# Substitutions in a minibinder for ribosomal protein L13

Our target is 50S ribosomal protein L13 from the Parcubacteria group.

Target sequence: MIKHEINAENMSMGRVASQATHYLRGKHLPSFNPRILPQVEVTISNIDKIKFTGQKYAKKVFYHYSGYHGGLKTRKLSELWEKEPKEVVRYCVYRMLPKNKSRDKIIRHLKIN

Starting binder: GKEEEFQAVLREFVRRLNRLVRREGMGDLHVKIMVEWDPESGDLLELDIMPLGAESEELSRLIRRMKRRMEAIYQ

This is the structural model for those sequences.
């Protein structure tokens, strides 16, 4: 598993997500093969220092299902940034990943400190 | 209307997720659903479903089926 770290301090949310997606896809590697699940782990740190206004996302609705509780909670994305910033960063990375069968596996290689 | 249909499909999705979680012991499953509608037209602008904490082919098939049903409402 190849590991990369991204220090998000003073970066925009879009730049953080784009860089994380680039590494997670493994396109930076000479051994890149689009048919194989990339063996890349990315860790993002200092997300509290990200430059993020959230204005573009103010109208999004976020539902969260938990298998432990068996229920669904509803939040706006702007509210989520205040309370669960790690989940917002994960969402921003996820939406940039190619919409294929590997997407859900690739996102599991993202760690956020 | 379309909002009522969306909520009905969403409720069915939760019921099926609960059944899957019980059957497979996936209590650590989290599913994030992100939706945006155009406030003027009511059209569906974005729908993404992200599973975390657990994984299976049956879960993936359920997500794809439910997503297609939600999208079909706004055709």
């Amino acid at each position: 598993m190849i590991k990369h770290e991204i220090n998000a301090e003073n970066m925009s949310m879009g730049r953080v997500a784009s860089q994380a997606t680039h590494y997670l896809r493994g396109k930076h590697l000479p051994s890149f093969n689009p048919r194989i699940l990339p063996q890349v782990e990315v860790t993002i740190s200092n997300i509290d220092k990200i430059k993020f206004t959230g204005q573009k996302y103010a109208k999004k609705v976020f539902y969260h299902y938990s298998g432990y509780h068996g229920g669904l909670k509803t939040r706006k994305l702007s509210e989520l940034w205040e309370k669960e910033p790690k989940e917002v960063v994960r969402y921003c990375v996820y939406r940039m990943l190619p919409k294929n069968k590997s997407r859900d596996k690739i996102i599991r290689h993202l760690k956020i400190n | 209307g379309k909002e009522e249909e969306f909520q009905a499909v969403l409720r069915e999705f939760v019921r099926r997720l609960n059944r899957l979680v019980r059957r497979e012991g996936m209590g650590d499953l989290h599913v994030k659903i992100m939706v945006e509608w155009d406030p003027e037209s009511g059209d569906l602008l974005e729908l993404d479903i992200m599973p975390l904490g657990a994984e299976s082919e049956e879960l993936s098939r359920l997500i794809r089926r439910m997503k297609r049903r939600m999208e079909a409402i706004y055709q």

All structures and binding effects here are computed predictions, not experimental measurements.

1. We begin with Asp48Gly, taking the starting binder as our reference, the best design so far. Asp48, on the binder's second strand, forms salt bridges with target Lys99 and Arg103. With this substitution, the target is predicted to find the binder a looser partner. Glycine loses both bridges and only grazes target Tyr94, which suggests that this basic patch needs a side chain to engage it.

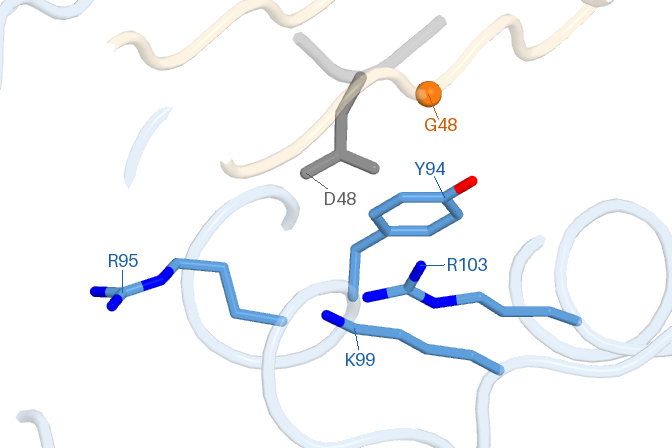
Asp48Gly is shown with the old side chain in gray, the new residue in orange, and target Tyr94, Arg95, Lys99 and Arg103 in blue. The close-ups each come from a single predicted structure, whose polar contacts are dashed; the text goes by what most predictions agree on, which may be fewer bonds.

2. Next we pair Val31Lys with Ile49Val. Val31, on the binder's first strand, rests against target Tyr65 and bonds to its backbone, while the backbone of second-strand Ile49 hydrogen-bonds to target Tyr94. Together, the substitutions give a predicted affinity that is severely compromised. No reliable bound arrangement emerges. Burying a charge beside the tyrosine is a plausible cause, but neither substitution is tested alone.

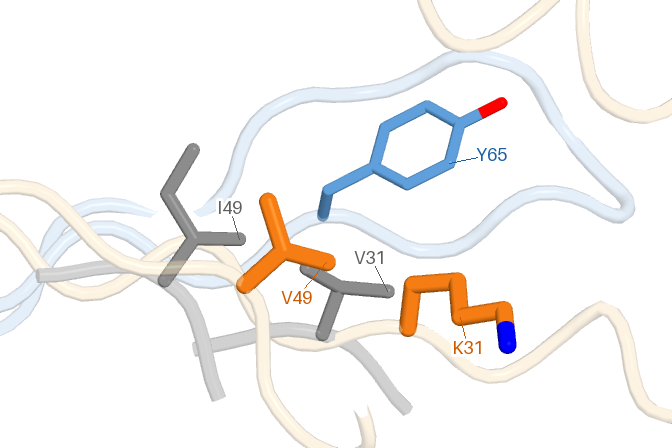
Val31Lys and Ile49Val are shown with target Tyr65.

3. Glu36Trp replaces a first-strand glutamate that lies against target Lys60 and forms a salt bridge with it. The computed binding outcome, compared with the reference, is a loss. Tryptophan touches target Lys59 and Lys60, but that packing apparently cannot replace the charge pair.

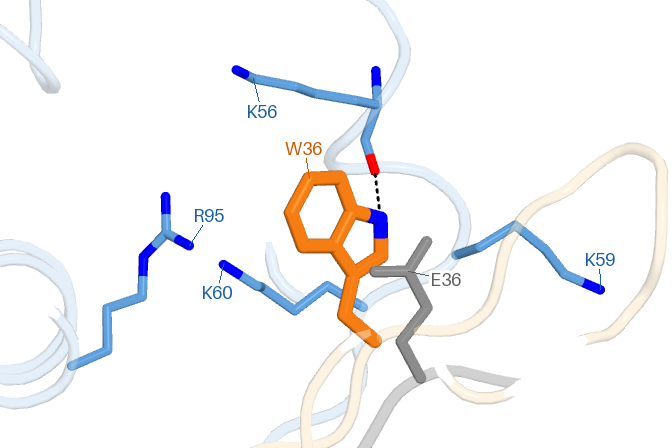
Glu36Trp is shown with target Lys56, Lys59, Lys60 and Arg95.

4. Now consider Leu17Arg with Ile33Leu. The binder's first helix sets Leu17 against target Tyr65, and first-strand Ile33 meets target Tyr63 through packing and a backbone hydrogen bond. The target is expected to find this mutant a far looser partner. The binder cannot be placed with confidence. Arginine may disrupt the nonpolar surface facing the tyrosines, although the reshaped side chain at position 33 could contribute.

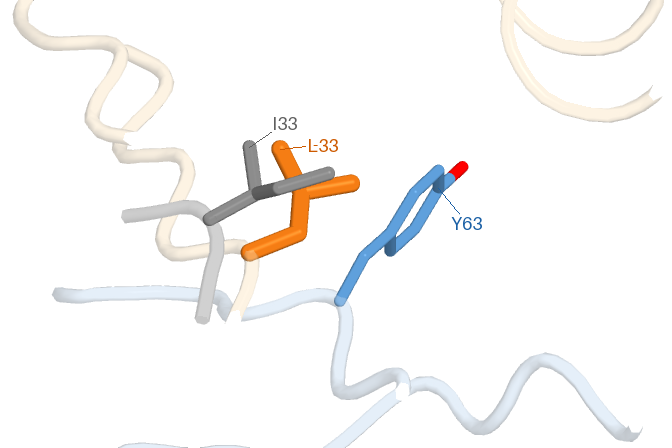
Ile33Leu is shown with target Tyr63.

5. This mutant combines Gln7Leu and Val31Ile. Gln7, on the binder's first helix, hydrogen-bonds to target Tyr63, and Val31 sits against target Tyr65. Introduced together, they compromise the modelled affinity. Isoleucine keeps valine's contacts, whereas leucine loses the hydrogen bond and hardly reaches Tyr63. The missing bond may be responsible, but so may the extra bulk at position 31.

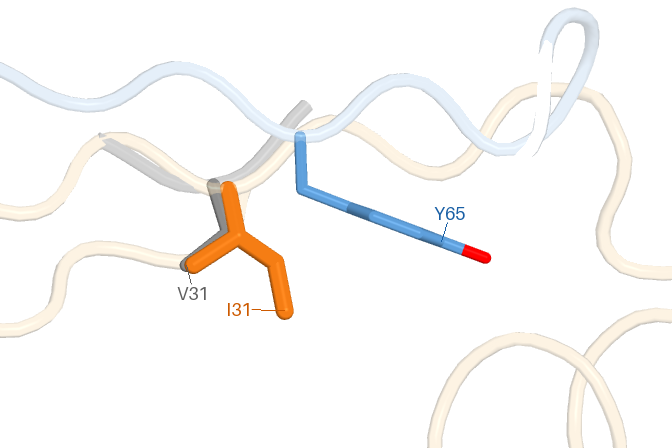
Val31Ile is shown beside target Tyr65.

6. Ile49Gln changes a second-strand residue whose contact is a hydrogen bond from its backbone to target Tyr94. Against the reference, the predicted outcome is a wash, and we keep isoleucine. Glutamine makes the same bond, which probably explains the tolerance: the interaction does not use the side chain.

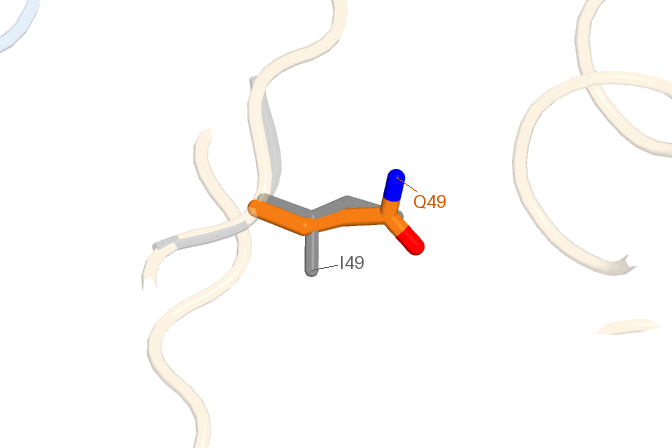
Ile49Gln is shown with no target residue near enough to draw.

7. We move to a binder loop for Glu55Trp. The glutamate touches target Lys105 and forms a salt bridge with target Arg108. With tryptophan here, the target is predicted to find the binder a tighter partner, and this mutant becomes the reference. The ring lies against both basic residues, and the backbones of binder Pro51 and Gly53 gain hydrogen bonds to Arg108. Lysine and arginine have long side chains that can accommodate an aromatic face, and here packing plus new bonds seems to outweigh the lost charge pairing.

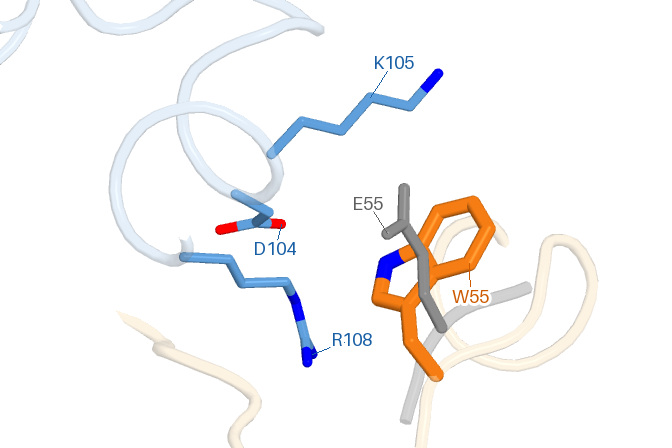
Glu55Trp is shown with target Asp104, Lys105 and Arg108.

8. Phe6Leu alters a first-helix residue that only brushes target Tyr63. It gives a computed affinity that is greatly compromised. Leucine brushes the same tyrosine, while binder Pro51 loses its bond to target Arg108. The local contacts do not explain so large an effect.

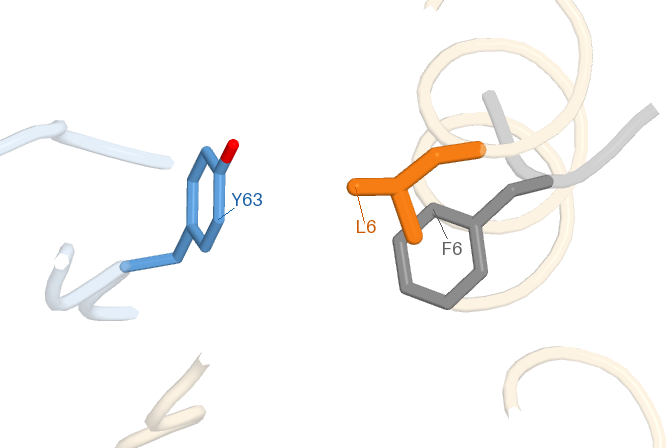
Phe6Leu is shown with target Tyr63.

9. On the second strand, we try Asp48Asn with Pro51Trp. In the reference, Asp48 touches target Tyr94 and bridges to target Lys99 and Arg103; Pro51 touches target Asp104 and bonds through its backbone to target Arg108. The predicted binding outcome is a gain, so both substitutions enter the reference. Asparagine stays against Tyr94 and hydrogen-bonds to Arg103, tryptophan retains proline's contacts, and binder Trp55 now reaches Asp104. Unlike glycine, asparagine may preserve enough of a link to the basic patch, but we cannot divide the credit between the two substitutions.

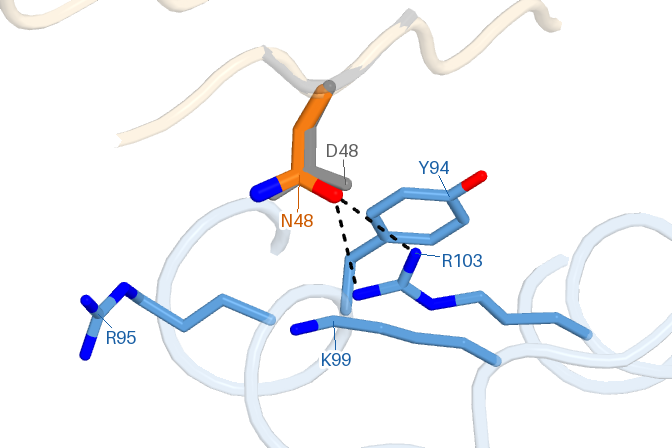
Asp48Asn is shown with target Tyr94, Arg95, Lys99 and Arg103.

10. Leu17Tyr revisits the first-helix leucine resting on target Tyr65. The target is expected to find this mutant a much looser partner. The new ring still meets Tyr65, but the binder shifts: its Val14 leaves target Leu72, and its Asn18 loses packing and a backbone hydrogen bond with Tyr65. Taken with the arginine mutant, this suggests a site poorly suited to larger, more polar side chains.

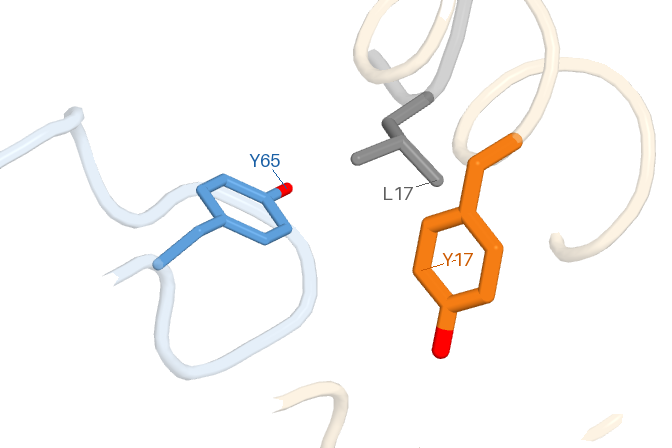
Leu17Tyr is shown beside target Tyr65.

11. Pro39Asn replaces a loop proline in glancing contact with target Lys59. The modelled affinity is badly compromised. Asparagine bonds to the backbones of target Tyr57 and Lys59 and touches target Tyr57 and Ala58, yet binder Glu46 loses its links to target Lys60 and Tyr91. Those losses, or the removal of proline's rigidity, may cost more than the new contacts return.

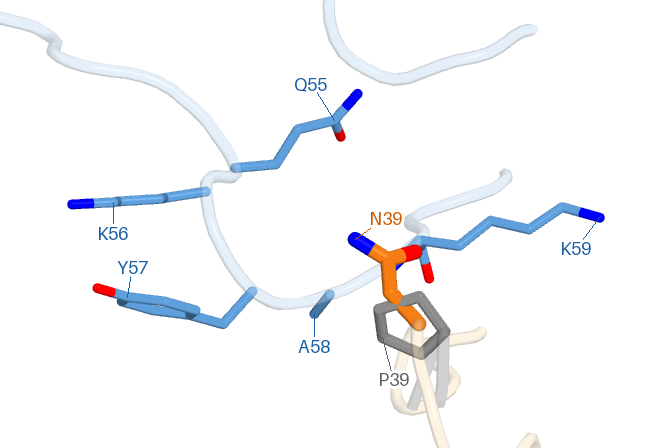
Pro39Asn is shown with the old binder overlaid on the new pose, beside target Gln55 through Lys59.

12. Lys32Tyr changes a first-strand lysine that lies against target His64 and Glu87 and forms salt bridges with target Glu84 and Glu87. Compared with the reference, the computed outcome is a gain, and we carry it forward. Tyrosine keeps the packing and hydrogen-bonds to His64 and Glu84, while binder Met50 picks up target Tyr91. A rigid ring with a polar tip plausibly fits this spot better than a flexible, charged chain.

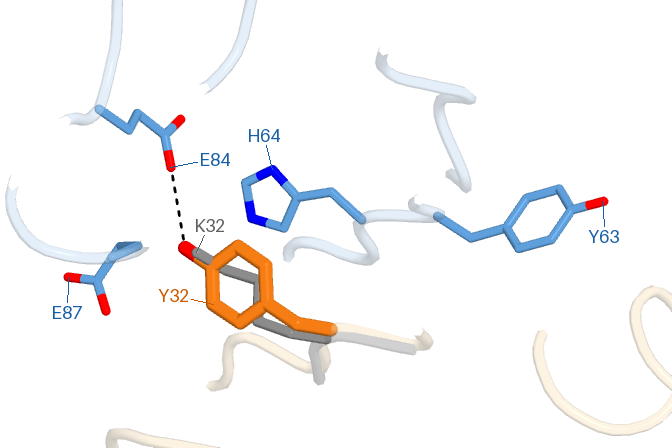
Lys32Tyr is shown with target Tyr63, His64, Glu84 and Glu87.

13. Here we combine Met26Leu and His30Ser. Met26, in a binder loop, skims target Gly67, and first-strand His30 hydrogen-bonds to target His64. The target is predicted to find this an essentially unchanged partner, so the reference stands. Leucine remains peripheral and serine supplies the hydrogen bond, presumably leaving little to distinguish the two designs.

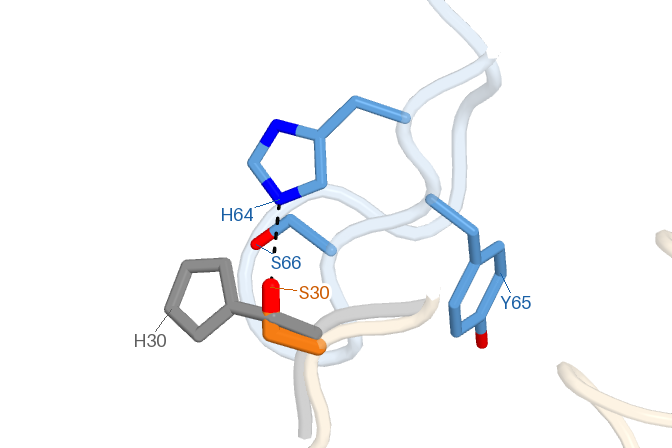
His30Ser, from the double mutant, is shown with target His64, Tyr65 and Ser66.

14. Now we take His30Ser alone, replacing the same hydrogen-bond partner of target His64. Predicted affinity is conserved, and the reference keeps histidine. Serine again makes the bond, so the ring appears dispensable. Comparison with the previous mutant suggests that Met26Leu is also roughly neutral.

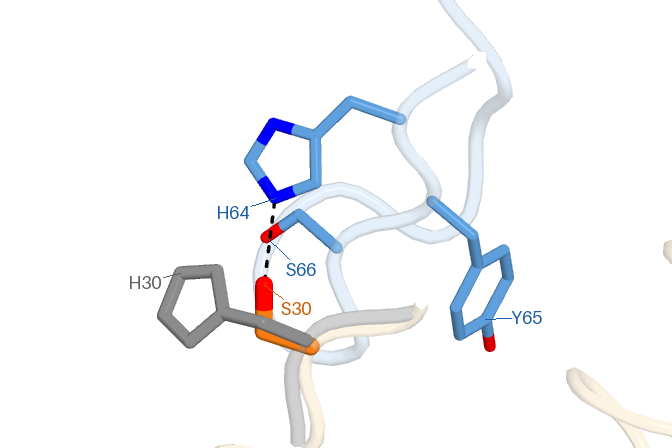
His30Ser alone is shown with target His64, Tyr65 and Ser66.

15. Gly27Glu adds a side chain to a loop residue that bonds backbone to backbone with target Tyr68. The modelled binding outcome is a wash, and glycine stays. The backbone bond survives and the carboxylate finds no partner, which likely accounts for the indifference.

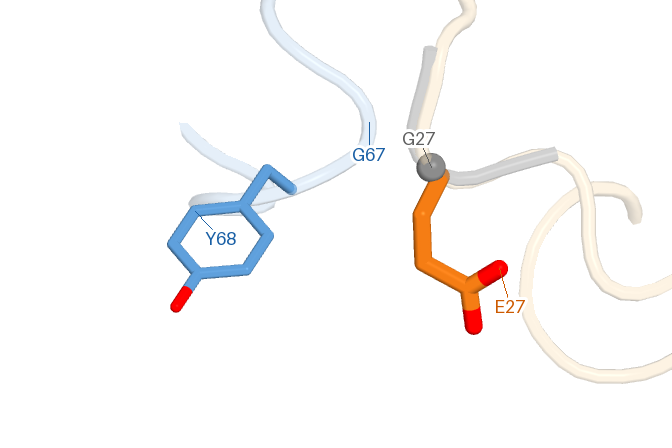
Gly27Glu is shown with target Gly67 and Tyr68.

16. Asn18Glu replaces a first-helix asparagine that packs against and hydrogen-bonds with target Tyr65 and Gly70. The target is expected to find this much the same partner, and we retain asparagine. Glutamate gives up those bonds but stays against Tyr65 and bonds to the backbone of target Gly71, perhaps enough to compensate.

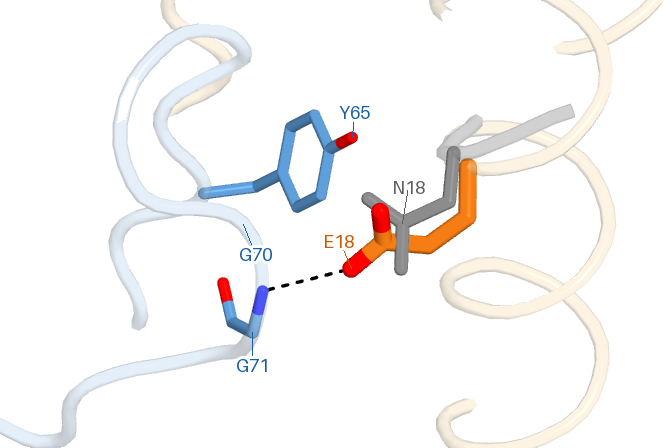
Asn18Glu is shown with target Tyr65, Gly70 and Gly71.

The best design overall is mutant 12, carrying Lys32Tyr, Asp48Asn, Pro51Trp and Glu55Trp. It is predicted to bind far better than the starting binder, and its interface is modelled with confidence.

Final binder: GKEEEFQAVLREFVRRLNRLVRREGMGDLHVYIMVEWDPESGDLLELNIMWLGAWSEELSRLIRRMKRRMEAIYQ

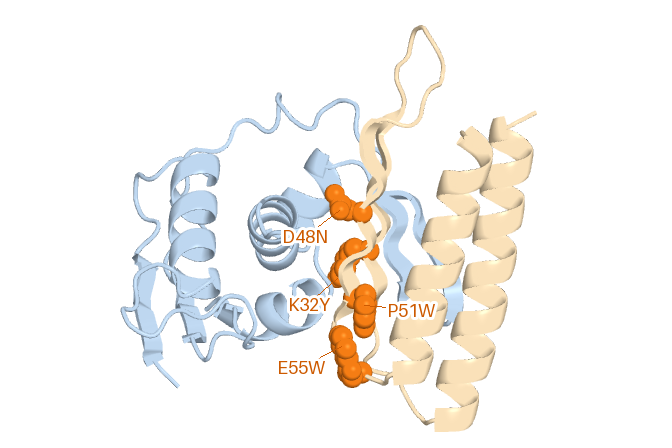
The final complex is shown with the target in pale blue, the binder in pale orange, and side chains that differ from the start as orange spheres.

So what does this target want? The predictions favor a binder strand that pairs its backbone with the target's, joining binder Val31, Ile33 and Val35 to target Tyr65, Tyr63 and Val61. Alongside it, the binder's first helix covers the two tyrosines with nonpolar Phe6, Leu10, Val14, Leu17 and Val21, while Gln7 adds a hydrogen bond. Acidic side chains at binder positions 36 and 46 answer target Lys60.

Around that core, the predictions favor tyrosine at binder position 32, facing target His64, Glu84 and Glu87, and tryptophan at 55, against target Lys105 and Arg108. They also favor asparagine at 48 and tryptophan at 51 as a pair. Binder positions 18, 26, 27, 30 and 49 tolerate the substitutions tried, with no predicted benefit.

The predictions argue against large polar residues at binder position 17, probably against charge at 31, and against shrinking Phe6, exchanging Pro39 for asparagine or removing the side chain at 48. Trading a salt bridge for an aromatic ring depends on the site: it is disfavored at 36, but favored at 32 and 55, where the packing comes with new hydrogen bonds to nearby target residues.